# Side-chain changes in a minibinder against a four helix bundle protein

Our target is a four helix bundle protein from Verrucomicrobiota.

Target sequence: MSHHHFEELEVWKRSCRLSVEVLQLVEGMTLWALRDQIARSCISVPSNIAEGAERETDKEFRRFLNIAKGSAGELRTQLFIGTKAGYFDPEITKKLTTEAKEISNMIQGLSKTLKIPE

Starting binder sequence: MSPLTEREQRAFDEILRRLVEAYDRNGGRLDEDVGVAIINEVAEEFGYSEGQIAIIIFKGWLNGKLKVSDNFREQFEEVLEELFR

Predicted starting complex, target first:
């Protein structure tokens, strides 16, 4: 049984809202490879937070939090690439990448609160 | 990211089926509150928390959007925005 109810985590809630916004942004892209990578990256953030929180140990939770943080970084990079390639409005993606960065910082902060036995 | 299990896929398929039925009964419109209620009802029937069903929906959305109209999909996305409000 998990000691972390991930639905109560603000970082999880925010990553879900970010995912909806990103999926809506990329829905009409004709560059399907980048669209698919962005879609997978954004969904991976809340999915790995939830999967880690369902694990039995804080060591495993931290491992999944690290994966989620990596996915947030991939998303930021992919949104940057799409913006420079002319697919996205820079003001919209600036908001989304700012949110993804804050989510990344929240993941790191959460990870630091975990107690890993020596 | 783990793929959907067989049971999780059934939950997603049931959500989609009920949402389409509600959409069809309402003349091609899906009220956001009705959509959220359907999602929560299926989650309860399958024994999933709100968070678990949310992840199931995201995974199904990534893999399963090939079988719905653009109008339904847009309204489904509005339901998801309301779910996470």
């Amino acid at each position: 049984m998990s000691h972390h109810h991930f639905e109560e985590l603000e970082v999880w809630k925010r990553s879900c809202r970010l995912s909806v916004e990103v999926l809506q942004l990329v829905e009409g892209m004709t560059l399907w490879a980048l669209r698919d990578q962005i879609a997978r990256s954004c969904i991976s953030v809340p999915s790995n937070i939830a999967e880690g929180a369902e694990r039995e140990t804080d060591k495993e939770f931290r491992r999944f939090l690290n994966i989620a943080k990596g996915s947030a970084g991939e998303l930021r990079t992919q949104l940057f690439i799409g913006t420079k390639a002319g697919y996205f409005d820079p003001e919209i993606t600036k908001k989304l990448t700012t949110e993804a960065k804050e989510i990344s910082n929240m993941i790191q902060g959460l990870s630091k609160t975990l107690k890993i036995p020596e | 990211m783990s793929p959907l299990t067989e049971r999780e896929q059934r939950a997603f398929d049931e959500i989609l089926r009920r949402l389409v039925e509600a959409y069809d009964r309402n003349g091609g419109r899906l009220d956001e509150d009705v959509g959220v209620a359907i999602i929560n009802e299926v989650a309860e029937e399958f024994g999933y928390s709100e968070g678990q069903i949310a992840i199931i929906i995201f995974k199904g959305w990534l893999n399963g959007k090939l079988k719905v109209s653009d109008n339904f999909r847009e309204q489904f996305e509005e339901v998801l925005e309301e779910l996470f409000r």

Nothing here rests on measurement: every structure and every outcome is a computed prediction.

## The contact face of helices 3 and 4

We begin with Glu77→Lys, on the binder's helix 4, where the glutamate sits near a like charge, the target's Glu27. This candidate is predicted to outperform the starting design in binding the target. The lysine rests against the target's Val20 and Gln24, and the binder's Trp61 gains a hydrogen bond to Glu27. Relief of charge repulsion is the likely reason. This becomes our reference, the best design so far, on which the next change is made.

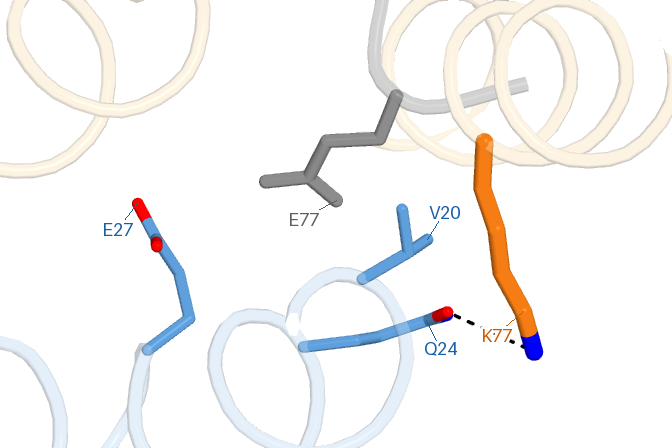
Glu77→Lys, with the old side chain in gray, the new one in orange, and the target's Val20, Gln24 and Glu27 in blue. Only one of the repeated predictions is pictured each time, with dashes for its possible hydrogen bonds; the description keeps to bonds found in a majority of the models.

Next comes Phe58→Leu/Phe84→Ala. Phe58, on helix 3, lies among the target's Cys16, Ser19, Val20, Leu23 and Ile43, while Phe84, on helix 4, covers its Trp12, Cys16 and Val20. By prediction, this variant probably binds less strongly, so we leave it. Leucine keeps only Ser19 and Ile43, and alanine hardly reaches the target. Lost nonpolar contact is a plausible cause, though we cannot divide the blame.

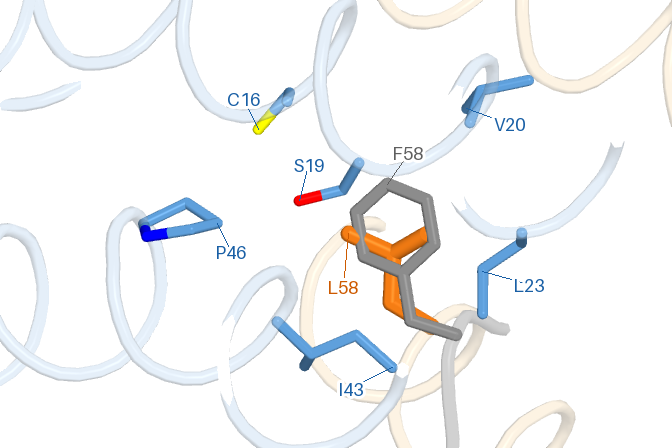
Phe58→Leu among the target's Cys16, Ser19, Val20, Leu23 and Ile43.

Ile55→Tyr replaces a helix 3 residue that leans on the target's Pro46 and Ser47. Against the reference, predicted binding is far weaker. No reliable bound arrangement emerges, so we can only suspect that the ring is too bulky here.

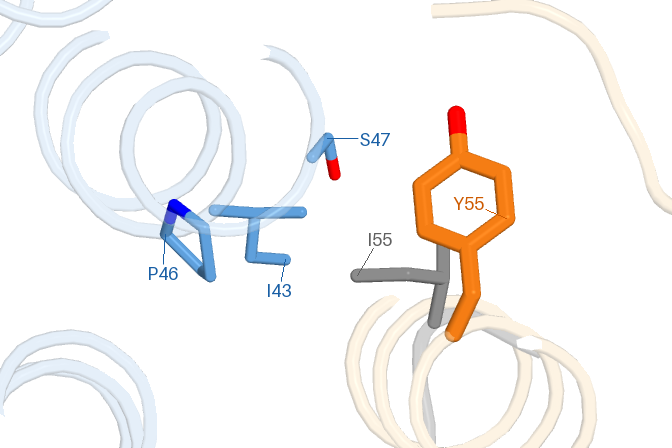
Ile55→Tyr beside the target's Ile43, Pro46 and Ser47.

The binder's Arg73 forms a salt bridge with the target's Glu27, and its Phe84 covers the patch around the target's Cys16. Consider Arg73→Val/Phe84→Trp, which tends to worsen modelled binding greatly. Tryptophan keeps the phenylalanine's partners, but Glu27 loses both the salt bridge and its hydrogen bond from the binder's Trp61. Leaving that charge unpaired may be costly, although the larger ring could also contribute.

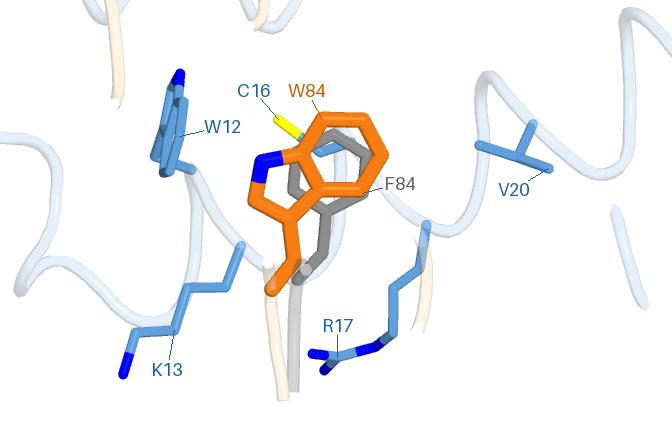
Phe84→Trp with the target's Trp12, Cys16, Arg17 and Val20.

## The start of helix 3 and the flank of helix 4

Glu50→Met changes a residue that only grazes the target's Glu7. The variant shows improved binding in the prediction and becomes the reference. Methionine lies against Glu7, while the binder's Gly51 loses its backbone hydrogen bond to that residue. Removing an acid from beside another acid may again be what helps.

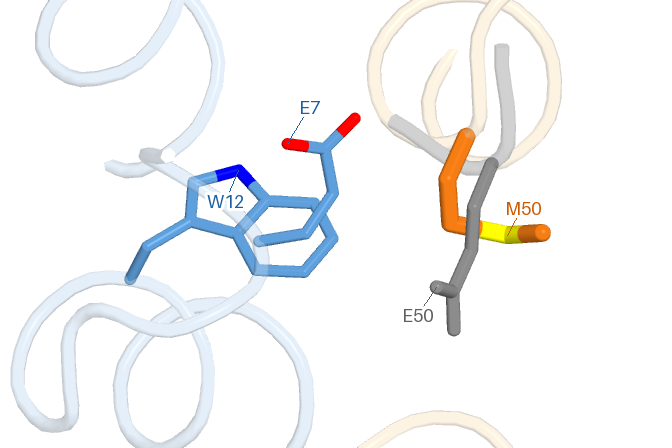
Glu50→Met near the target's Glu7 and Trp12.

Now take Gly51→Pro/Glu81→Leu. The glycine skims the target's Phe6, Glu7 and Trp12, and the glutamate sits close to its Glu21. For this variant, we'd expect binding to be far stronger than the reference's, and both changes are carried forward. Proline settles against the target's Trp12 and Ala50, and leucine against its Arg17 and Val20, though the binder's Met50 no longer lies on Glu7. Proline often suits a helix's first turn, and leucine trades a likely repulsion for nonpolar contact. Either or both could explain the gain.

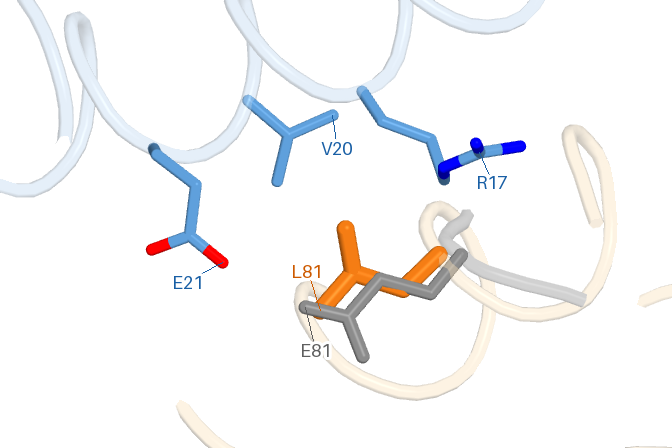
Glu81→Leu with the target's Arg17, Val20 and Glu21.

## Around the target's Val20

Phe58→Thr takes us back to the ring that spans the target's Cys16, Ser19, Val20, Leu23 and Ile43. This candidate is predicted to underperform the reference by a wide margin. It has no dependable placement on the target, presumably because a small, polar side chain cannot fill the ring's space.

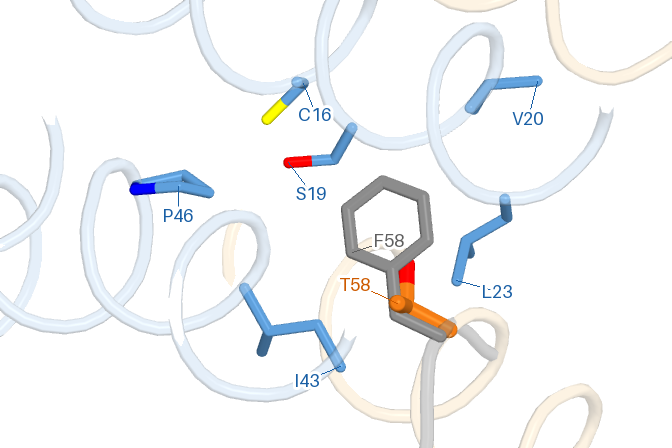
Phe58→Thr among the target's Cys16, Ser19, Val20, Leu23 and Ile43.

Leu80→Tyr alters a helix 4 residue in contact with the target's Val20. The computed result is that it probably binds much less strongly. We again have no trustworthy complex to inspect, but a longer, rigid side chain may crowd a spot that leucine fits.

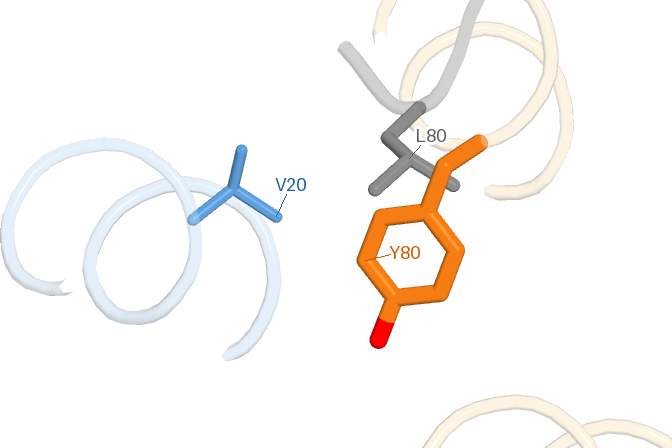
Leu80→Tyr beside the target's Val20.

In Trp61→Tyr/Phe84→Gly, the original tryptophan lies over the target's Val20, Leu23 and Gln24 and hydrogen-bonds to Glu27. The phenylalanine covers the target's Trp12, Cys16, Arg17 and Val20, with a backbone hydrogen bond to Arg17. Compared with the reference, modelled binding is far weaker. The binder sits differently, with Tyr61 over by the target's Phe6, Glu7 and Trp12 and Gly84 making almost no contact. That suggests one or both original rings help set its orientation.

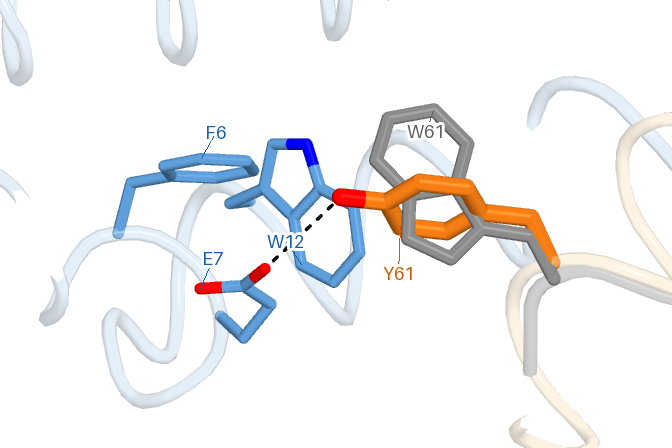
Trp61→Tyr near the target's Phe6, Glu7 and Trp12, with the old binder laid onto the new pose.

Trp61→Asn/Lys77→Gly changes the same tryptophan along with the lysine, which now touches the target's Val20, hydrogen-bonds to Gln24 and pairs with Glu21. This combination tends to worsen predicted binding. Asparagine finds no lasting partner, and glycine only brushes the surface. Uncovering the area around Val20 probably hurts, though the two effects are entangled.

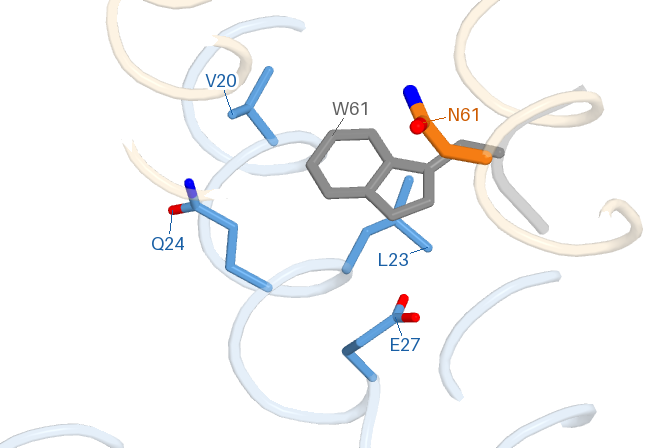
Trp61→Asn with the target's Val20, Leu23, Gln24 and Glu27.

## The binder's C-terminal end

Phe84→Ala, this time alone, removes the ring lying on the target's Trp12, Cys16, Arg17 and Val20. The variant shows sharply reduced binding in the prediction, and no convincing bound position. Here we can assign the loss to position 84, whose ring seems to act as an anchor. The same change cost less alongside Phe58→Leu, but that was against an earlier reference.

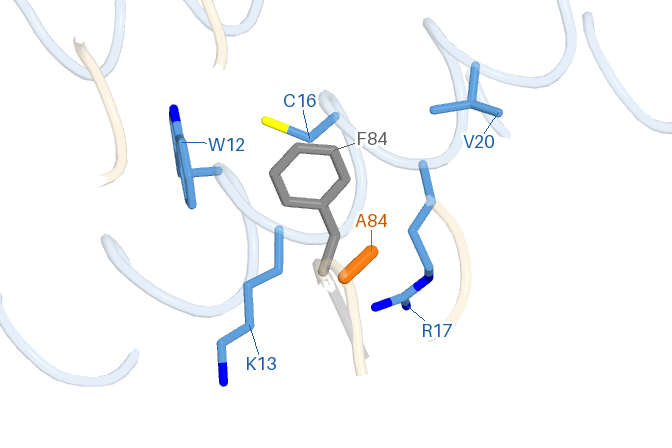
Phe84→Ala by the target's Trp12, Cys16, Arg17 and Val20, with the variant laid onto the earlier design's pose.

Next door, Arg85→Tyr changes the binder's terminal residue, which has a backbone hydrogen bond to the target's Lys13. We'd expect this variant's binding to be weaker than the reference's. Tyrosine rests on the target's Arg17 and the hydrogen bond disappears, apparently a poor exchange.

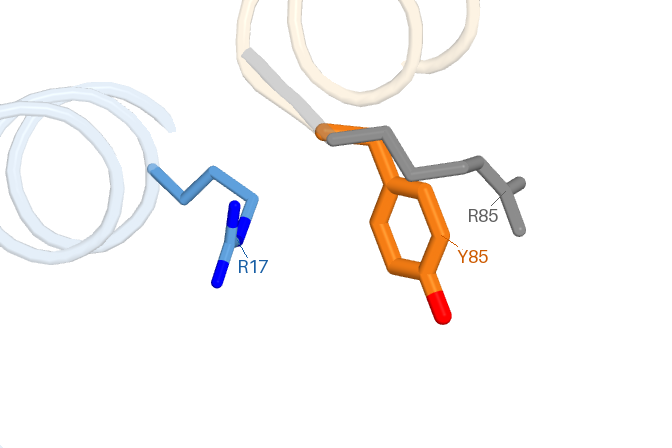
Arg85→Tyr beside the target's Arg17.

Ile55→Arg/Phe84→Gln puts polar side chains where isoleucine meets the target's Ser47 and phenylalanine covers the patch around its Cys16. This candidate is computed to fall far short of the reference in binding. The binder shifts, so that arginine pairs with the target's Glu27 and glutamine lies on its Ile43 and Ser44. The new salt bridge seems unable to replace the original nonpolar fit.

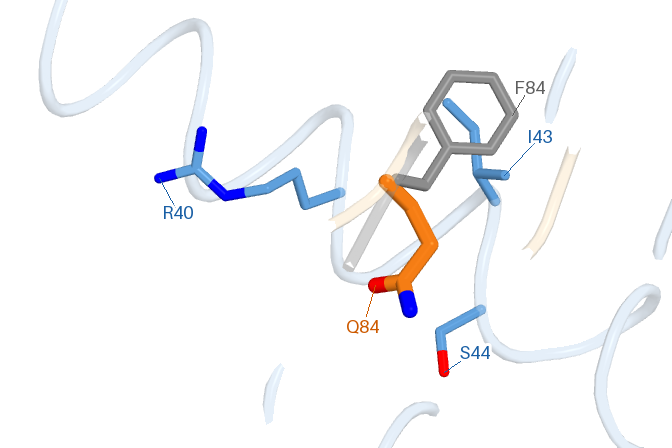
Phe84→Gln near the target's Arg40, Ile43 and Ser44, with the old binder laid onto the new pose.

## From the target's Gln24 across to Ile43

Lys77→Asn replaces the lysine that contacts the target's Val20, Glu21 and Gln24. By prediction, this variant probably binds about as strongly, and the reference keeps its lysine. Asparagine retains a hydrogen bond to Gln24 but has no salt bridge. The earlier gain at this position therefore likely owes more to removing a negative charge than to adding a positive one.

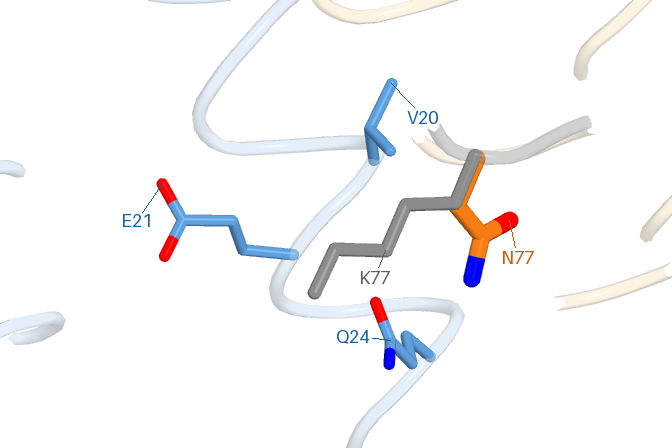
Lys77→Asn with the target's Val20, Glu21 and Gln24.

Phe58→Gln puts a flexible amide in place of the ring between the target's Val20, Leu23, Ile43 and their neighbours. Set against the reference, predicted binding is far weaker. Glutamine keeps only Ile43, and the binder's Trp61 comes away from Leu23 and Gln24. As with leucine and threonine, a broad nonpolar surface appears to be what is missing.

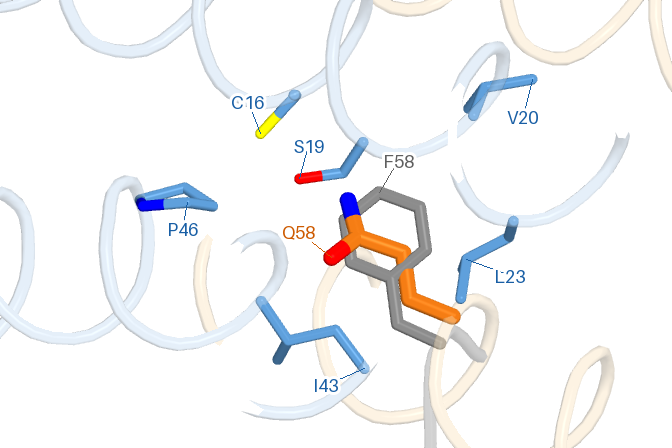
Phe58→Gln among the target's Cys16, Ser19, Val20, Leu23 and Ile43.

The binder's Ala54 sits against the target's Trp12. Consider Ala54→Trp, which tends to worsen computed binding. The new ring reaches the target's Ser19, Val20 and Ile43, but the binder's Pro51 loses Trp12, its Ile55 loses Ser47 and its Met1 loses Ile43. The added bulk seems to make contacts at its neighbours' expense.

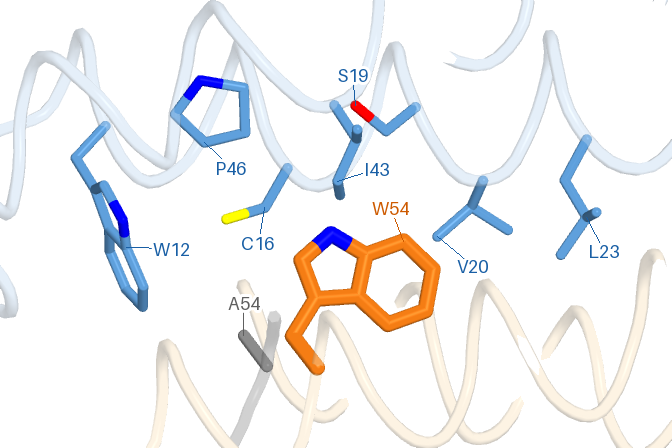
Ala54→Trp with the target's Trp12, Ser19, Val20 and Ile43.

Leu62→Ala shortens a helix 3 side chain that lies on the target's Ala39 and Ile43. The variant shows improved predicted binding and becomes the reference. Alanine gives up that packing and makes a backbone hydrogen bond to the target's Arg35. A smaller side chain may ease the backbone's approach, but an earlier reference makes this bond with leucine too, so the explanation is tentative.

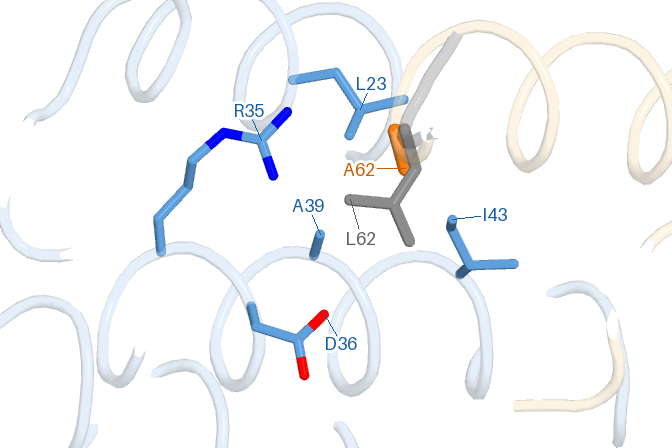
Leu62→Ala near the target's Arg35, Ala39 and Ile43.

Lys59→Asp reverses the charge of a helix 3 residue that scarcely meets the target's Ile43. Here we'd expect weaker binding than the reference's, so lysine stays. Aspartate makes equally little contact, and the contacts do not explain the result. Its negative charge or its poor fit to helices might contribute.

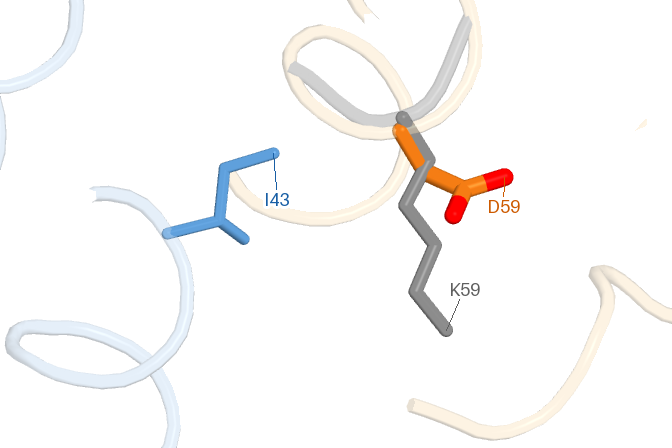
Lys59→Asp beside the target's Ile43.

## The interface as a whole

The best design carries Glu50→Met/Gly51→Pro/Leu62→Ala/Glu77→Lys/Glu81→Leu. It is predicted to bind far better than the start, with a confidently modelled interface.

Final binder sequence: MSPLTEREQRAFDEILRRLVEAYDRNGGRLDEDVGVAIINEVAEEFGYSMPQIAIIIFKGWANGKLKVSDNFREQFKEVLLELFR

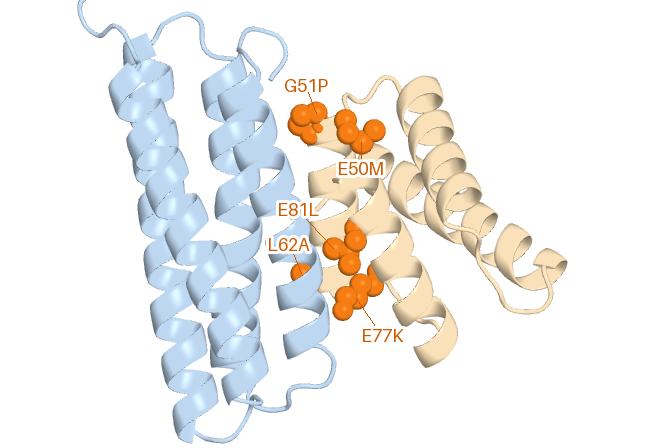
The whole final complex, with the target in pale blue, the binder in pale orange, and side chains that differ from the start as orange spheres.

So what does this target want? The predictions favor an aromatic core, with the binder's Phe58 between the target's Val20, Leu23 and Ile43, and its Phe84 over the target's Trp12, Cys16 and Arg17. They also favor keeping the binder's Trp61 and Arg73 as partners for the target's Glu27, although that evidence comes only from paired changes.

Around this core, they favor modest nonpolar side chains on the binder: Ile55 and Leu80, small residues at 54 and 62, and Pro51 together with Leu81. Methionine is preferred to glutamate at 50, either lysine or asparagine serves at 77, and Lys59 and Arg85 fare better than their replacements.

They disfavor acidic side chains near the target's Glu7, Glu21 and Glu27, large rings at binder positions 54, 55 and 80, and small or polar substitutes for Phe58 and Phe84.